# Mutating a minibinder against FliW

The starting design is a 69-residue helical minibinder that sits against a mostly loop-built surface of the bacterial flagellar assembly factor FliW.

Target sequence: MMTSNAIETTRFGSVEFDVQDVVSFRGGLLGFPDAERFIVLQHKEGSPFCWLQSVQLGDLAFLVIDPAHYVPTYAPEMPSEVASELELSEDSARLVYTIVTIPKGDPEGMTLNLAGPLLVNLDNRMAKQVVVEDHRYPIRYKVFEESKQGQPAA

Starting design: GVSFEEYLEQGRRAIDDPRFHEIFLIFYLEAAASGDYSPEQRRRLRDVAREIADRDPKLAEMYADEFDQ

Structure prediction before any mutation:
């Protein structure tokens, strides 16, 4: 029998969730250190976009996407200490998300935060926002500028 | 920044560019909920969002409940 909880959210109304589905971010997210517990909601069935919805703060949610959807060559070096913090082994199921920002009234200004990916160990649901210091991967990667959008030189 | 007319023009460009389809639909839903646009402005955005859905069958199915047909 699965234990269910509910949270009232600004975007989705009342959301029921299983506590076993909660993703725990060590130290929260940048700018939100107290927001450590989230659930991942599909935006729509079949969409690559998901919402990272806080189960602590119903008005806090981030639009996220696997960056490979727009940047198929995305391969940042992850610090080994992050793997230890998340208990990742070579056999661990894992997921990478990036936060999507769409400027108000300017969808063509959409960006991905490639410098701050969210790394999730799917086996234990521990997660961390990782800081990536790589000039190929800016904080505000503009998806719709055709030239050099995440494609490395050949 | 971006004027409403420029934003509307972005949506019109999205009709023929599948990379934009879902992004514009997500943004339309946020705009409709925000209260930042007049009823006439929301109607013009909705018309563009509907054209995108008409041209993208997967998205039309995904977003069918948002167009209150």
């Amino acid at each position: 029998m699965m234990t269910s909880n509910a949270i009232e959210t600004t975007r989705f109304g009342s959301v029921e969730f299983d506590v076993q589905d909660v993703v725990s971010f060590r130290g929260g997210l940048l700018g939100f250190p107290d927001a450590e517990r989230f659930i991942v909601l599909q935006h729509k069935e079949g969409s690559p976009f998901c919402w990272l919805q806080s189960v602590q703060l119903g008005d806090l949610a981030f639009l996220v996407i696997d960056p490979a959807h727009y940047v198929p060559t995305y391969a940042p070096e992850m610090p080994s200490e992050v793997a230890s913090e998340l208990e990742l082994s070579e056999d661990s199921a894992r997921l990478v998300y990036t936060i999507v920002t769409i400027p108000k009234g300017d969808p063509e200004g959409m960006t991905l935060n490639l410098a701050g990916p969210l790394l999730v160990n799917l086996d234990n649901r521990m997660a961390k926002q990782v800081v990536v210091e790589d000039h190929r991967y800016p904080i505000r990667y503009k998806v719709f500028e055709e030239s050099k959008q995440g494609q490395p030189a050949a | 920044g971006v004027s409403f007319e420029e934003y509307l023009e972005q949506g019109r460009r999205a009709i023929d560019d599948p990379r934009f389809h879902e992004i514009f639909l997500i943004f339309y839903l946020e705009a409709a909920a925000s209260g930042d646009y007049s009823p006439e402005q929301r109607r013009r955005l909705r018309d563009v969002a509907r054209e995108i859905a008409d041209r993208d069958p997967k998205l039309a199915e995904m977003y069918a409940d948002e167009f209150d047909q």

Binder helix 2 fills the middle of the site, where its Ile23, Ile26 and Phe27 cover a patch including target Phe49, Ile102 and Pro107. Helix 1 lies along the target loop from Gly105 to Glu108, and helix 4 meets target His43 and Lys44. All structures and mutation effects here are computed predictions, not measurements.

## Round 1: Phe20 to Asn, Met62 to Arg

Q: If we make these two binder mutations, do we lose affinity?

A: Yes, predicted affinity falls, so the start remains the working design. Phe20 rests on target Glu108 and Phe144, and Met62 lies against target Lys44, which an arginine might repel. The variant cannot be placed reliably, leaving the cause open.

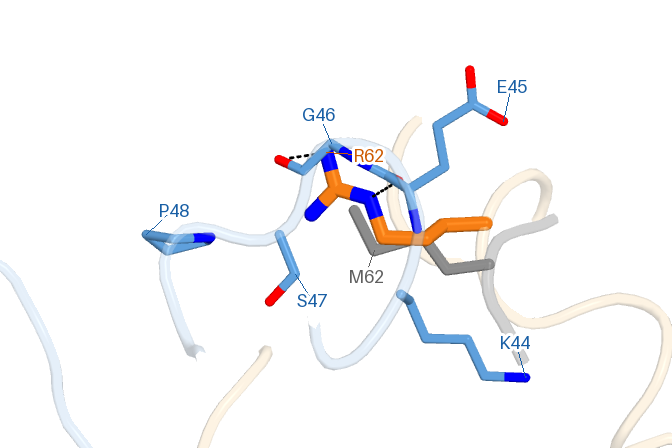
Met62 to Arg near target Lys44 and Ser47, with the old side chain gray, the new one orange and target residues blue. Dashes in these pictures mark polar contacts in a single prediction; the text goes by what most predictions agree on, which may be fewer bonds.

## Round 2: Arg13 to Lys, Ile26 to Phe, Glu30 to Ile, Glu66 to Asn

Q: Can this set be regarded as beneficial for engaging FliW?

A: No, it is predicted to be highly detrimental. Glu30 and Glu66 form salt bridges with target Arg11 and Lys44, which neutral replacements cannot do. Phenylalanine may also crowd position 26, though there is no dependable pose to check.

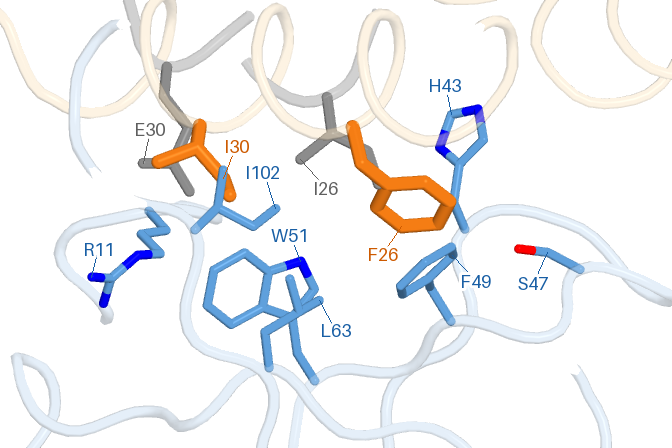
Ile26 to Phe and Glu30 to Ile near target Arg11, His43 and Phe49.

## Round 3: Val2 to Ala, Phe20 to Asn

Q: Does this variant retain less affinity than the working design?

A: Yes, it is predicted to retain less, and its placement is uncertain. Val2 touches target Gly105 and Asp106, while Phe20 meets target Phe144. Both mutations remove nonpolar surface, and either could be responsible.

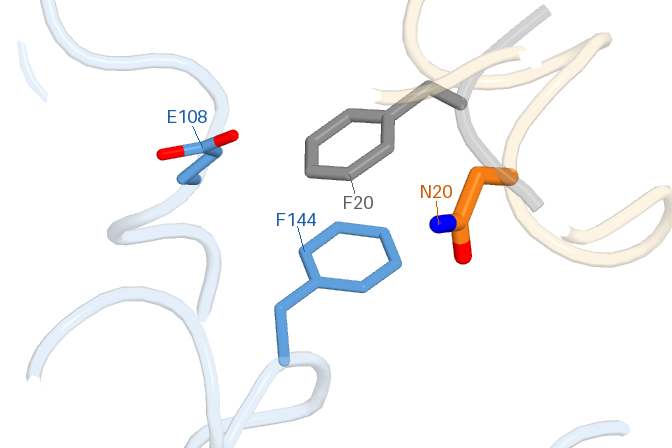
Phe20 to Asn beside target Glu108 and Phe144.

## Round 4: Gln10 to Asn, Phe20 to Asn, Glu30 to Asn, Met62 to Gln

Q: Does this combination favor or disfavor binding?

A: It strongly disfavors predicted binding, and no reliable complex emerges. Position 30 loses the charge that pairs with target Arg11, and shortening Gln10 may put its hydrogen bonds to target Asp106 and the Glu108 backbone out of reach.

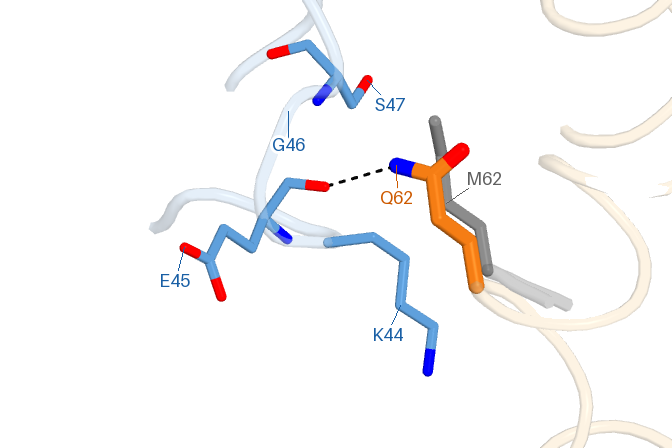
Met62 to Gln beside target Lys44 through Ser47.

## Round 5: Arg13 to Tyr

Q: If we introduce this tyrosine, should we expect the binder to improve?

A: Yes, improvement is expected, and this becomes the working design. Arg13's salt bridge to target Glu108 gives way to a tyrosine that only grazes target Gln151, and binder Gln10 loses its hydrogen bonds. Meanwhile, binder Phe20 reaches target Pro107, binder Ile26 reaches target Ile102, and binder Tyr37 hydrogen bonds to the target's Gly105 backbone. The gain may come from this resettling, since the tyrosine's own contact explains little.

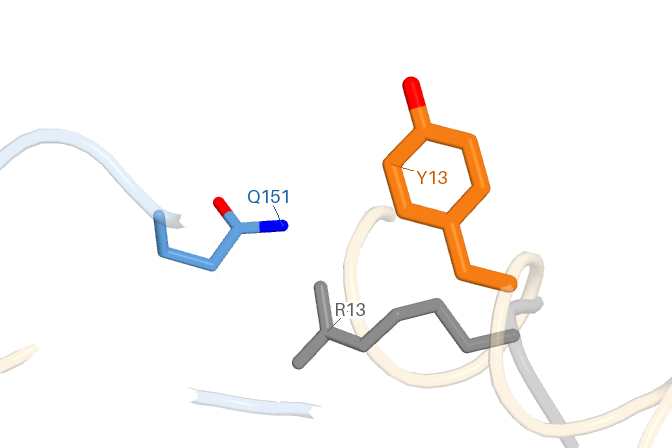
Arg13 to Tyr near target Gln151, with the old binder laid onto the new pose.

## Round 6: Arg19 to Lys, Phe20 to Pro, Ile23 to Val, Asp65 to Phe

Q: Do these four mutations cost us affinity?

A: Yes, predicted affinity falls sharply, and the pose is unresolved. Proline probably disturbs helix 2, valine offers less surface to target Ile102 and Met110, and replacing Asp65 removes a salt bridge to target Lys44.

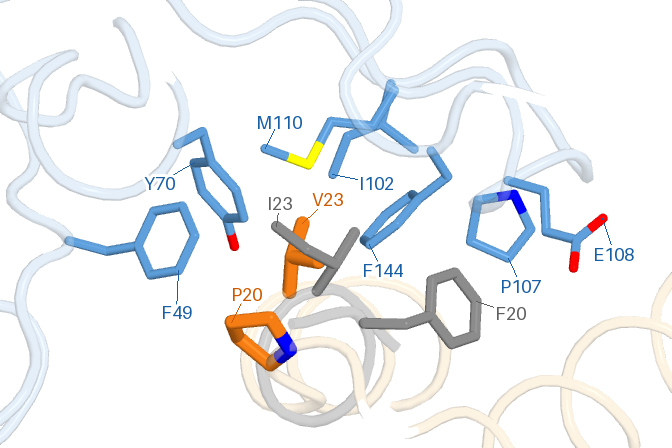
Ile23 to Val and Phe20 to Pro near target Ile102, Met110 and Phe144.

## Round 7: Tyr7 to Ser, Phe27 to Met

Q: Is this pair beneficial for engaging the target?

A: No, it is modelled as detrimental. Ser7 trades tyrosine's contacts with target Pro107 and Glu108 for a hydrogen bond to the target's Gly105 backbone. Met27 keeps target Ile102 and Pro107 but lets go of Lys104 and Gly105. Binder Tyr37 also loses its hydrogen bond, so the overall hold on this loop may be looser.

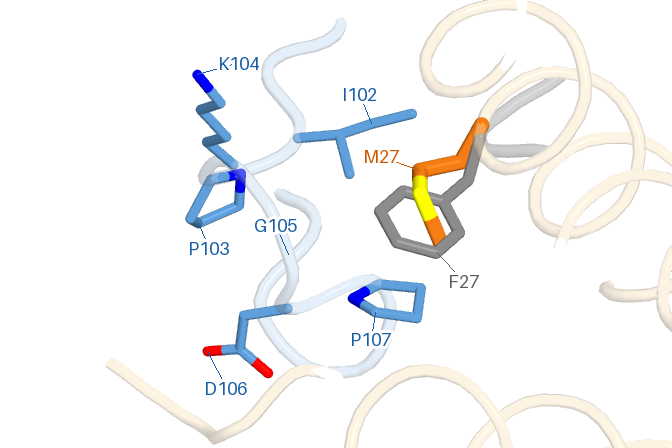
Phe27 to Met beside target Ile102 through Pro107.

## Round 8: Glu6 to Ala, Glu22 to Lys, Phe24 to Val, Glu30 to Asp

Q: Does this variant hold less affinity than the working design?

A: Yes, far less is predicted, with no trustworthy pose. Glu22 hydrogen bonds to target Ser47, and lysine reverses its charge. Shortening Phe24 and Glu30 may also weaken their respective contacts with target Pro107 and Arg11. Glu6 has no steady contact to lose.

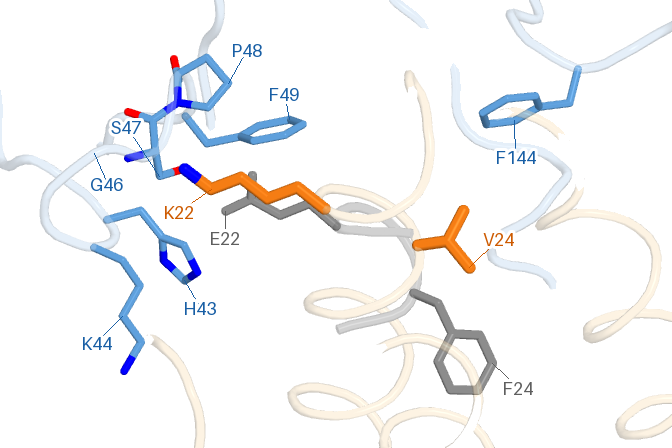
Glu22 to Lys and Phe24 to Val near target Ser47, Phe49 and Phe144, with the variant laid onto the earlier pose.

## Round 9: Ile23 to Gly, Phe24 to Ile

Q: Do these mutations favor or disfavor binding?

A: They heavily disfavor it in the prediction, and the binder finds no clear seat. Ile23 nestles among target Phe49, Ile102, Met110 and Phe144. Glycine would leave that hydrophobic space empty and loosen the helix, although the change at 24 may contribute too.

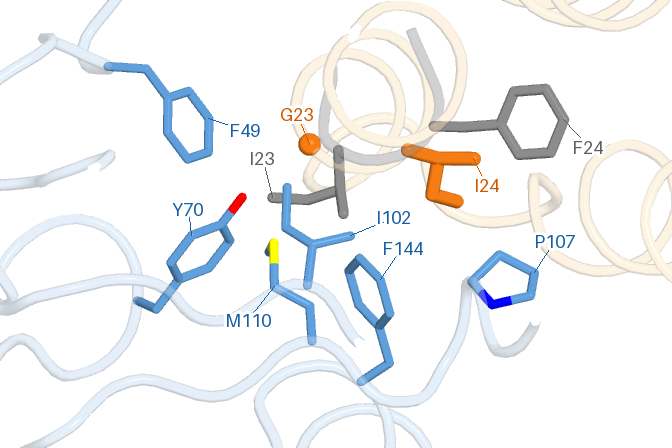
Ile23 to Gly and Phe24 to Ile near target Phe49, Pro107 and Met110.

## Round 10: Ile26 to Val, Phe27 to Tyr, Glu30 to Trp, Tyr63 to Ser

Q: Should we expect these changes to improve the binder?

A: No, expect a steep decline. Tryptophan cannot replace Glu30's salt bridge to target Arg11, and both Ile26 and Tyr63, which contact target His43, become smaller. Without a credible pose, the contributions cannot be separated.

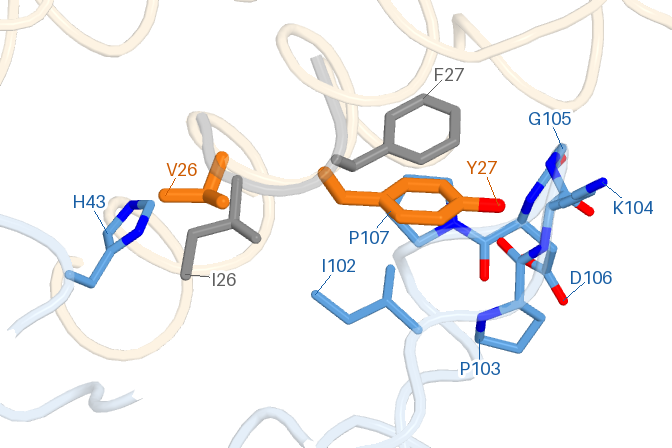
Ile26 to Val and Phe27 to Tyr near target His43, Ile102 and Pro107, with the variant laid onto the earlier pose.

## Round 11: Tyr63 to Gly

Q: If we make this single mutation, do we lose affinity?

A: Yes, computed affinity drops a long way, and the placement becomes unreliable. Tyr63 hydrogen bonds to target His43 and leans on target Lys44. Glycine has no side chain for either job and may also destabilize helix 4. Here the loss traces to one position.

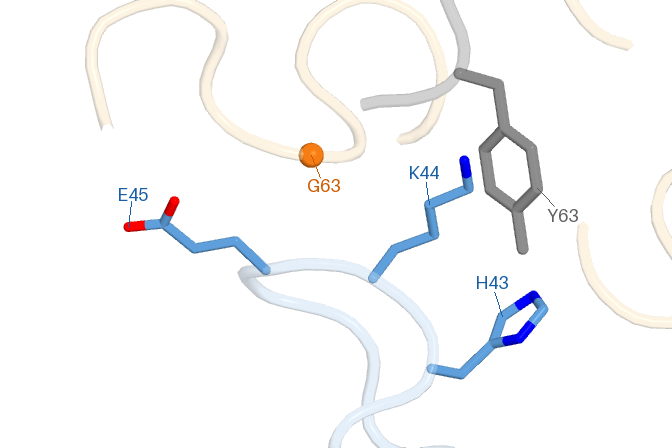
Tyr63 to Gly near target His43 and Lys44, with the variant laid onto the earlier pose.

## Round 12: Ile26 to Tyr, Tyr37 to Trp

Q: Can these larger side chains be regarded as beneficial?

A: No, they are predicted to be very detrimental, and no convincing complex forms. Ile26 fits among target His43, Phe49, Leu63 and Ile102, where tyrosine may be too bulky. Tryptophan may also forfeit Tyr37's hydrogen bond to the target's Gly105 backbone.

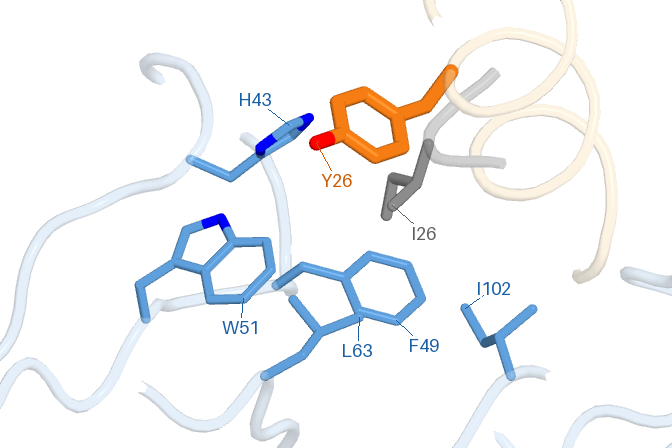
Ile26 to Tyr among target His43, Phe49, Leu63 and Ile102.

## Round 13: Arg19 to Asn, Phe27 to Lys

Q: Does this variant retain less affinity for FliW?

A: Yes, much less is expected, and its pose is in doubt. Phe27 covers target Ile102, Lys104 and Pro107, so lysine would bring a charge onto nonpolar surface near another positive group. Asn19 may also fall short of target Phe144, which Arg19 touches.

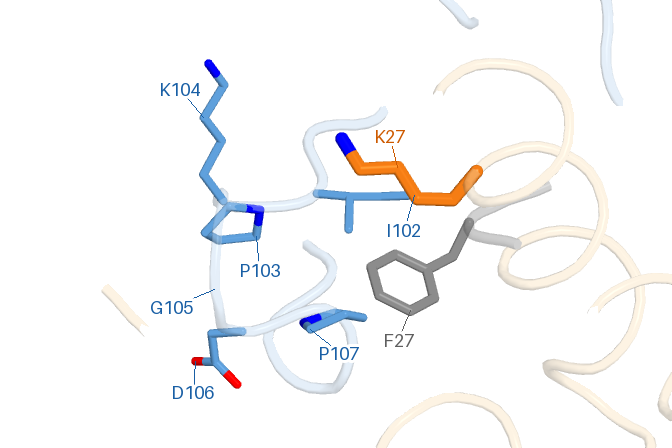
Phe27 to Lys beside target Ile102, Lys104 and Pro107.

## Round 14: Tyr13 to Arg, Phe20 to Asn, Phe27 to Val, Glu66 to Asp

Q: Does this set favor or disfavor binding?

A: It favors predicted binding and becomes the working design. Arg13 restores the salt bridge to target Glu108, and binder Gln10 again hydrogen bonds to target Asp106. The smaller residues keep part of their predecessors' contacts: Asn20 with target Phe144, Val27 with target Ile102 and Pro107, and Asp66 through a salt bridge with target Lys44.

Asn20 appears in three earlier losses, and Arg13 undoes an earlier gain. Their value probably depends on their neighbors, and no single mutation can take the credit.

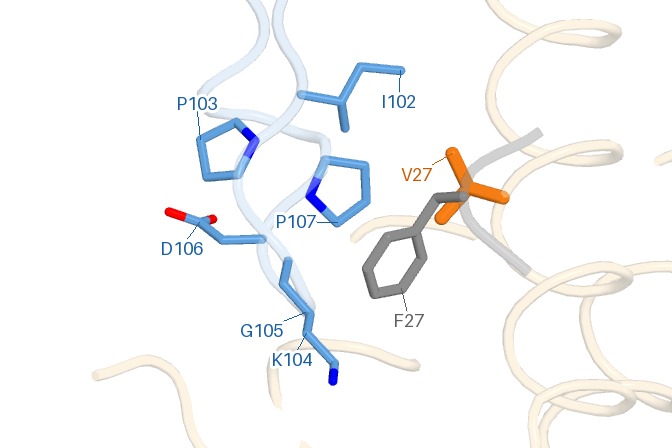
Phe27 to Val beside target Ile102 and Pro107.

## Round 15: Tyr7 to Trp, Arg13 to Glu, Asn20 to His, Phe24 to Trp

Q: If we introduce these four, should we expect improvement?

A: No, expect a large decline. Trp7 hydrogen bonds to the target's Lys104 backbone, and His20 and Trp24 to target Glu108, yet Glu13 loses the salt bridge and binder Gln10 its bond to target Asp106. Tyrosine does well at 13 without those links, so repulsion from target Glu108 or the added bulk seems a likelier cause.

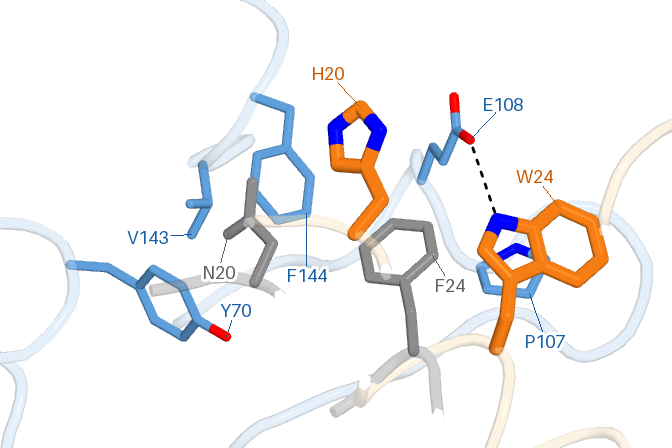
Phe24 to Trp and Asn20 to His near target Pro107, Glu108 and Phe144.

## Round 16: Tyr7 to Gln, Lys58 to Gln

Q: Do we lose affinity with these two glutamines?

A: Yes, modelled affinity falls greatly. Gln7 keeps target Gly105 but loses Pro107, and binder Gln10 no longer rests against target Asp106. Lys58 only brushes target Gly46, and Gln58 has no steady partner. These small changes do not explain so large a drop.

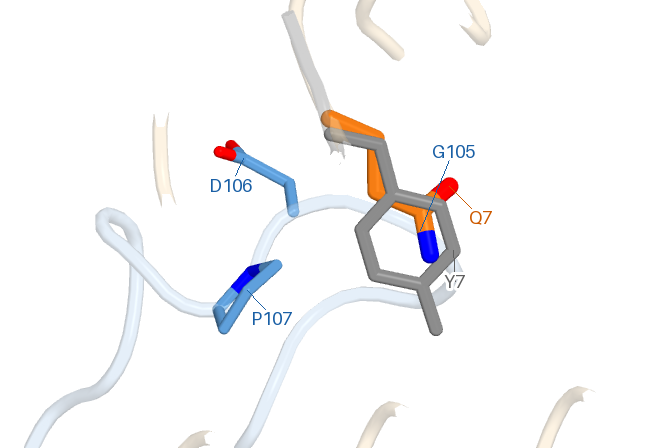
Tyr7 to Gln beside target Gly105, Asp106 and Pro107.

## Round 17: Arg13 to Pro, Ile26 to Phe

Q: Can we call this pair beneficial for engaging FliW?

A: No, it is computed to be severely detrimental, with no settled pose. Proline removes the salt bridge to target Glu108 and may kink helix 1. An aromatic ring at 26 may again crowd target His43 and Phe49.

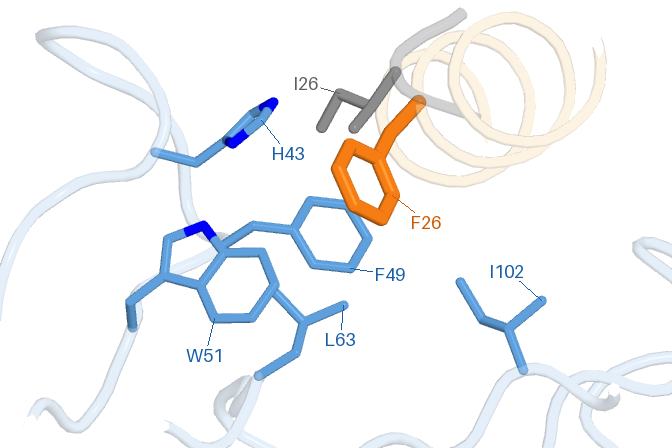
Ile26 to Phe among target His43, Phe49 and Trp51.

## Round 18: Tyr7 to Thr, Met62 to Gln

Q: Does this variant retain less affinity than the working design?

A: No, it is predicted to hold more, and both mutations carry forward. Thr7 gives up target Pro107 but hydrogen bonds to the target's Gly105 backbone. Gln62 exchanges methionine's contact with target Lys44 for a hydrogen bond to the target's Glu45 backbone. Binder Ile23 also shifts from target Phe49 toward Tyr70, Pro107 and Phe144.

Exposed loop backbone plausibly suits these polar side chains. Still, Ser7 bonds similarly in a losing variant and Gln62 appears in another, so neither guarantees a gain.

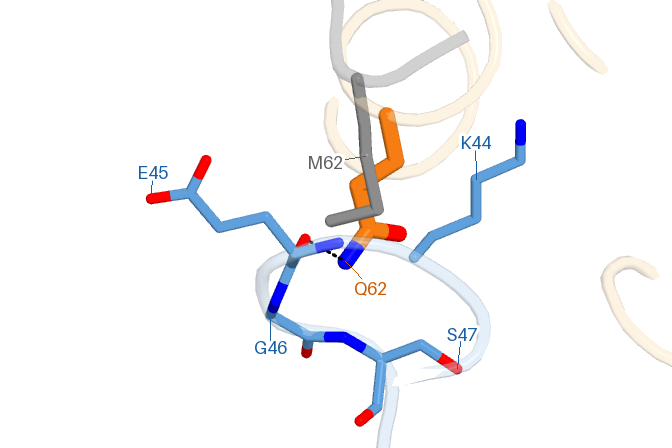
Met62 to Gln beside target Lys44 and Glu45.

## Round 19: Ile23 to Phe

Q: Does this mutation favor or disfavor binding?

A: It strongly disfavors predicted binding. Phe23 keeps target Ile102, Pro107, Met110 and Phe144, and swaps target Tyr70 for Phe49. However, binder Glu22 and Ile26 lose target Phe49, and binder Arg19 loses its backbone hydrogen bond to target Tyr70. The ring appears to fit at its neighbors' expense.

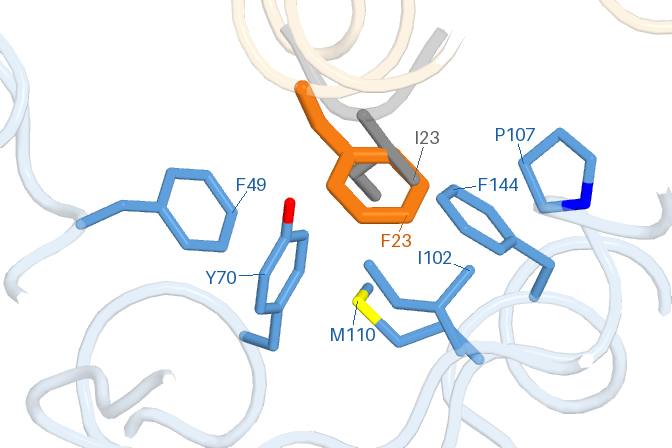
Ile23 to Phe among target Phe49, Tyr70, Met110 and Phe144.

## The resulting design

The round 18 design is the best overall, and its predicted binding is far better than the start's. It carries Tyr7 to Thr, Phe20 to Asn, Phe27 to Val, Met62 to Gln and Glu66 to Asp.

Final sequence: GVSFEETLEQGRRAIDDPRNHEIFLIVYLEAAASGDYSPEQRRRLRDVAREIADRDPKLAEQYADDFDQ

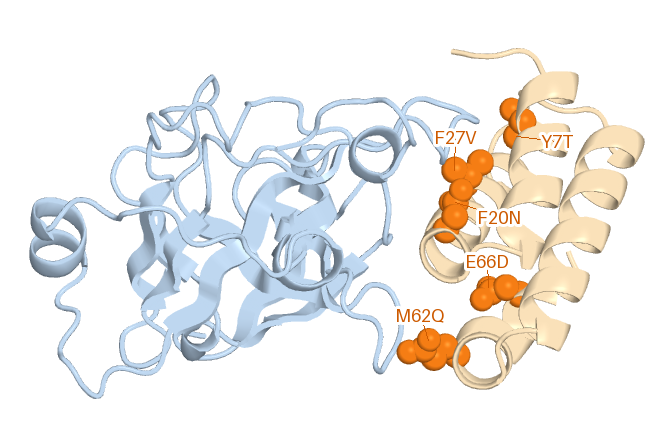
The final complex, with FliW pale blue, the binder pale orange and side chains that differ from the start as orange spheres.

## What FliW wants from a binder

The predictions favor medium-sized, branched hydrophobic residues at the center: binder Ile23, Ile26 and Val27 over the patch around target Phe49, Ile102 and Pro107. They also favor binder Tyr63 against target His43. Ile23 and Tyr63 have the clearest support, since each is tested alone.

Around the rim, they favor polar residues that reach the target's loops, as binder Thr7, Gln10 and Gln62 do, and acids at binder positions 30 and 66 facing target Arg11 and Lys44. Binder position 13 accepts arginine or tyrosine, and position 20 phenylalanine or asparagine, depending on context.

The predictions argue directly against phenylalanine at 23 and glycine at 63. Combined mutations also suggest avoiding glycine at 23, aromatic rings at 26, lysine at 27, loss of the glutamate at 30, and proline in the contacting helices.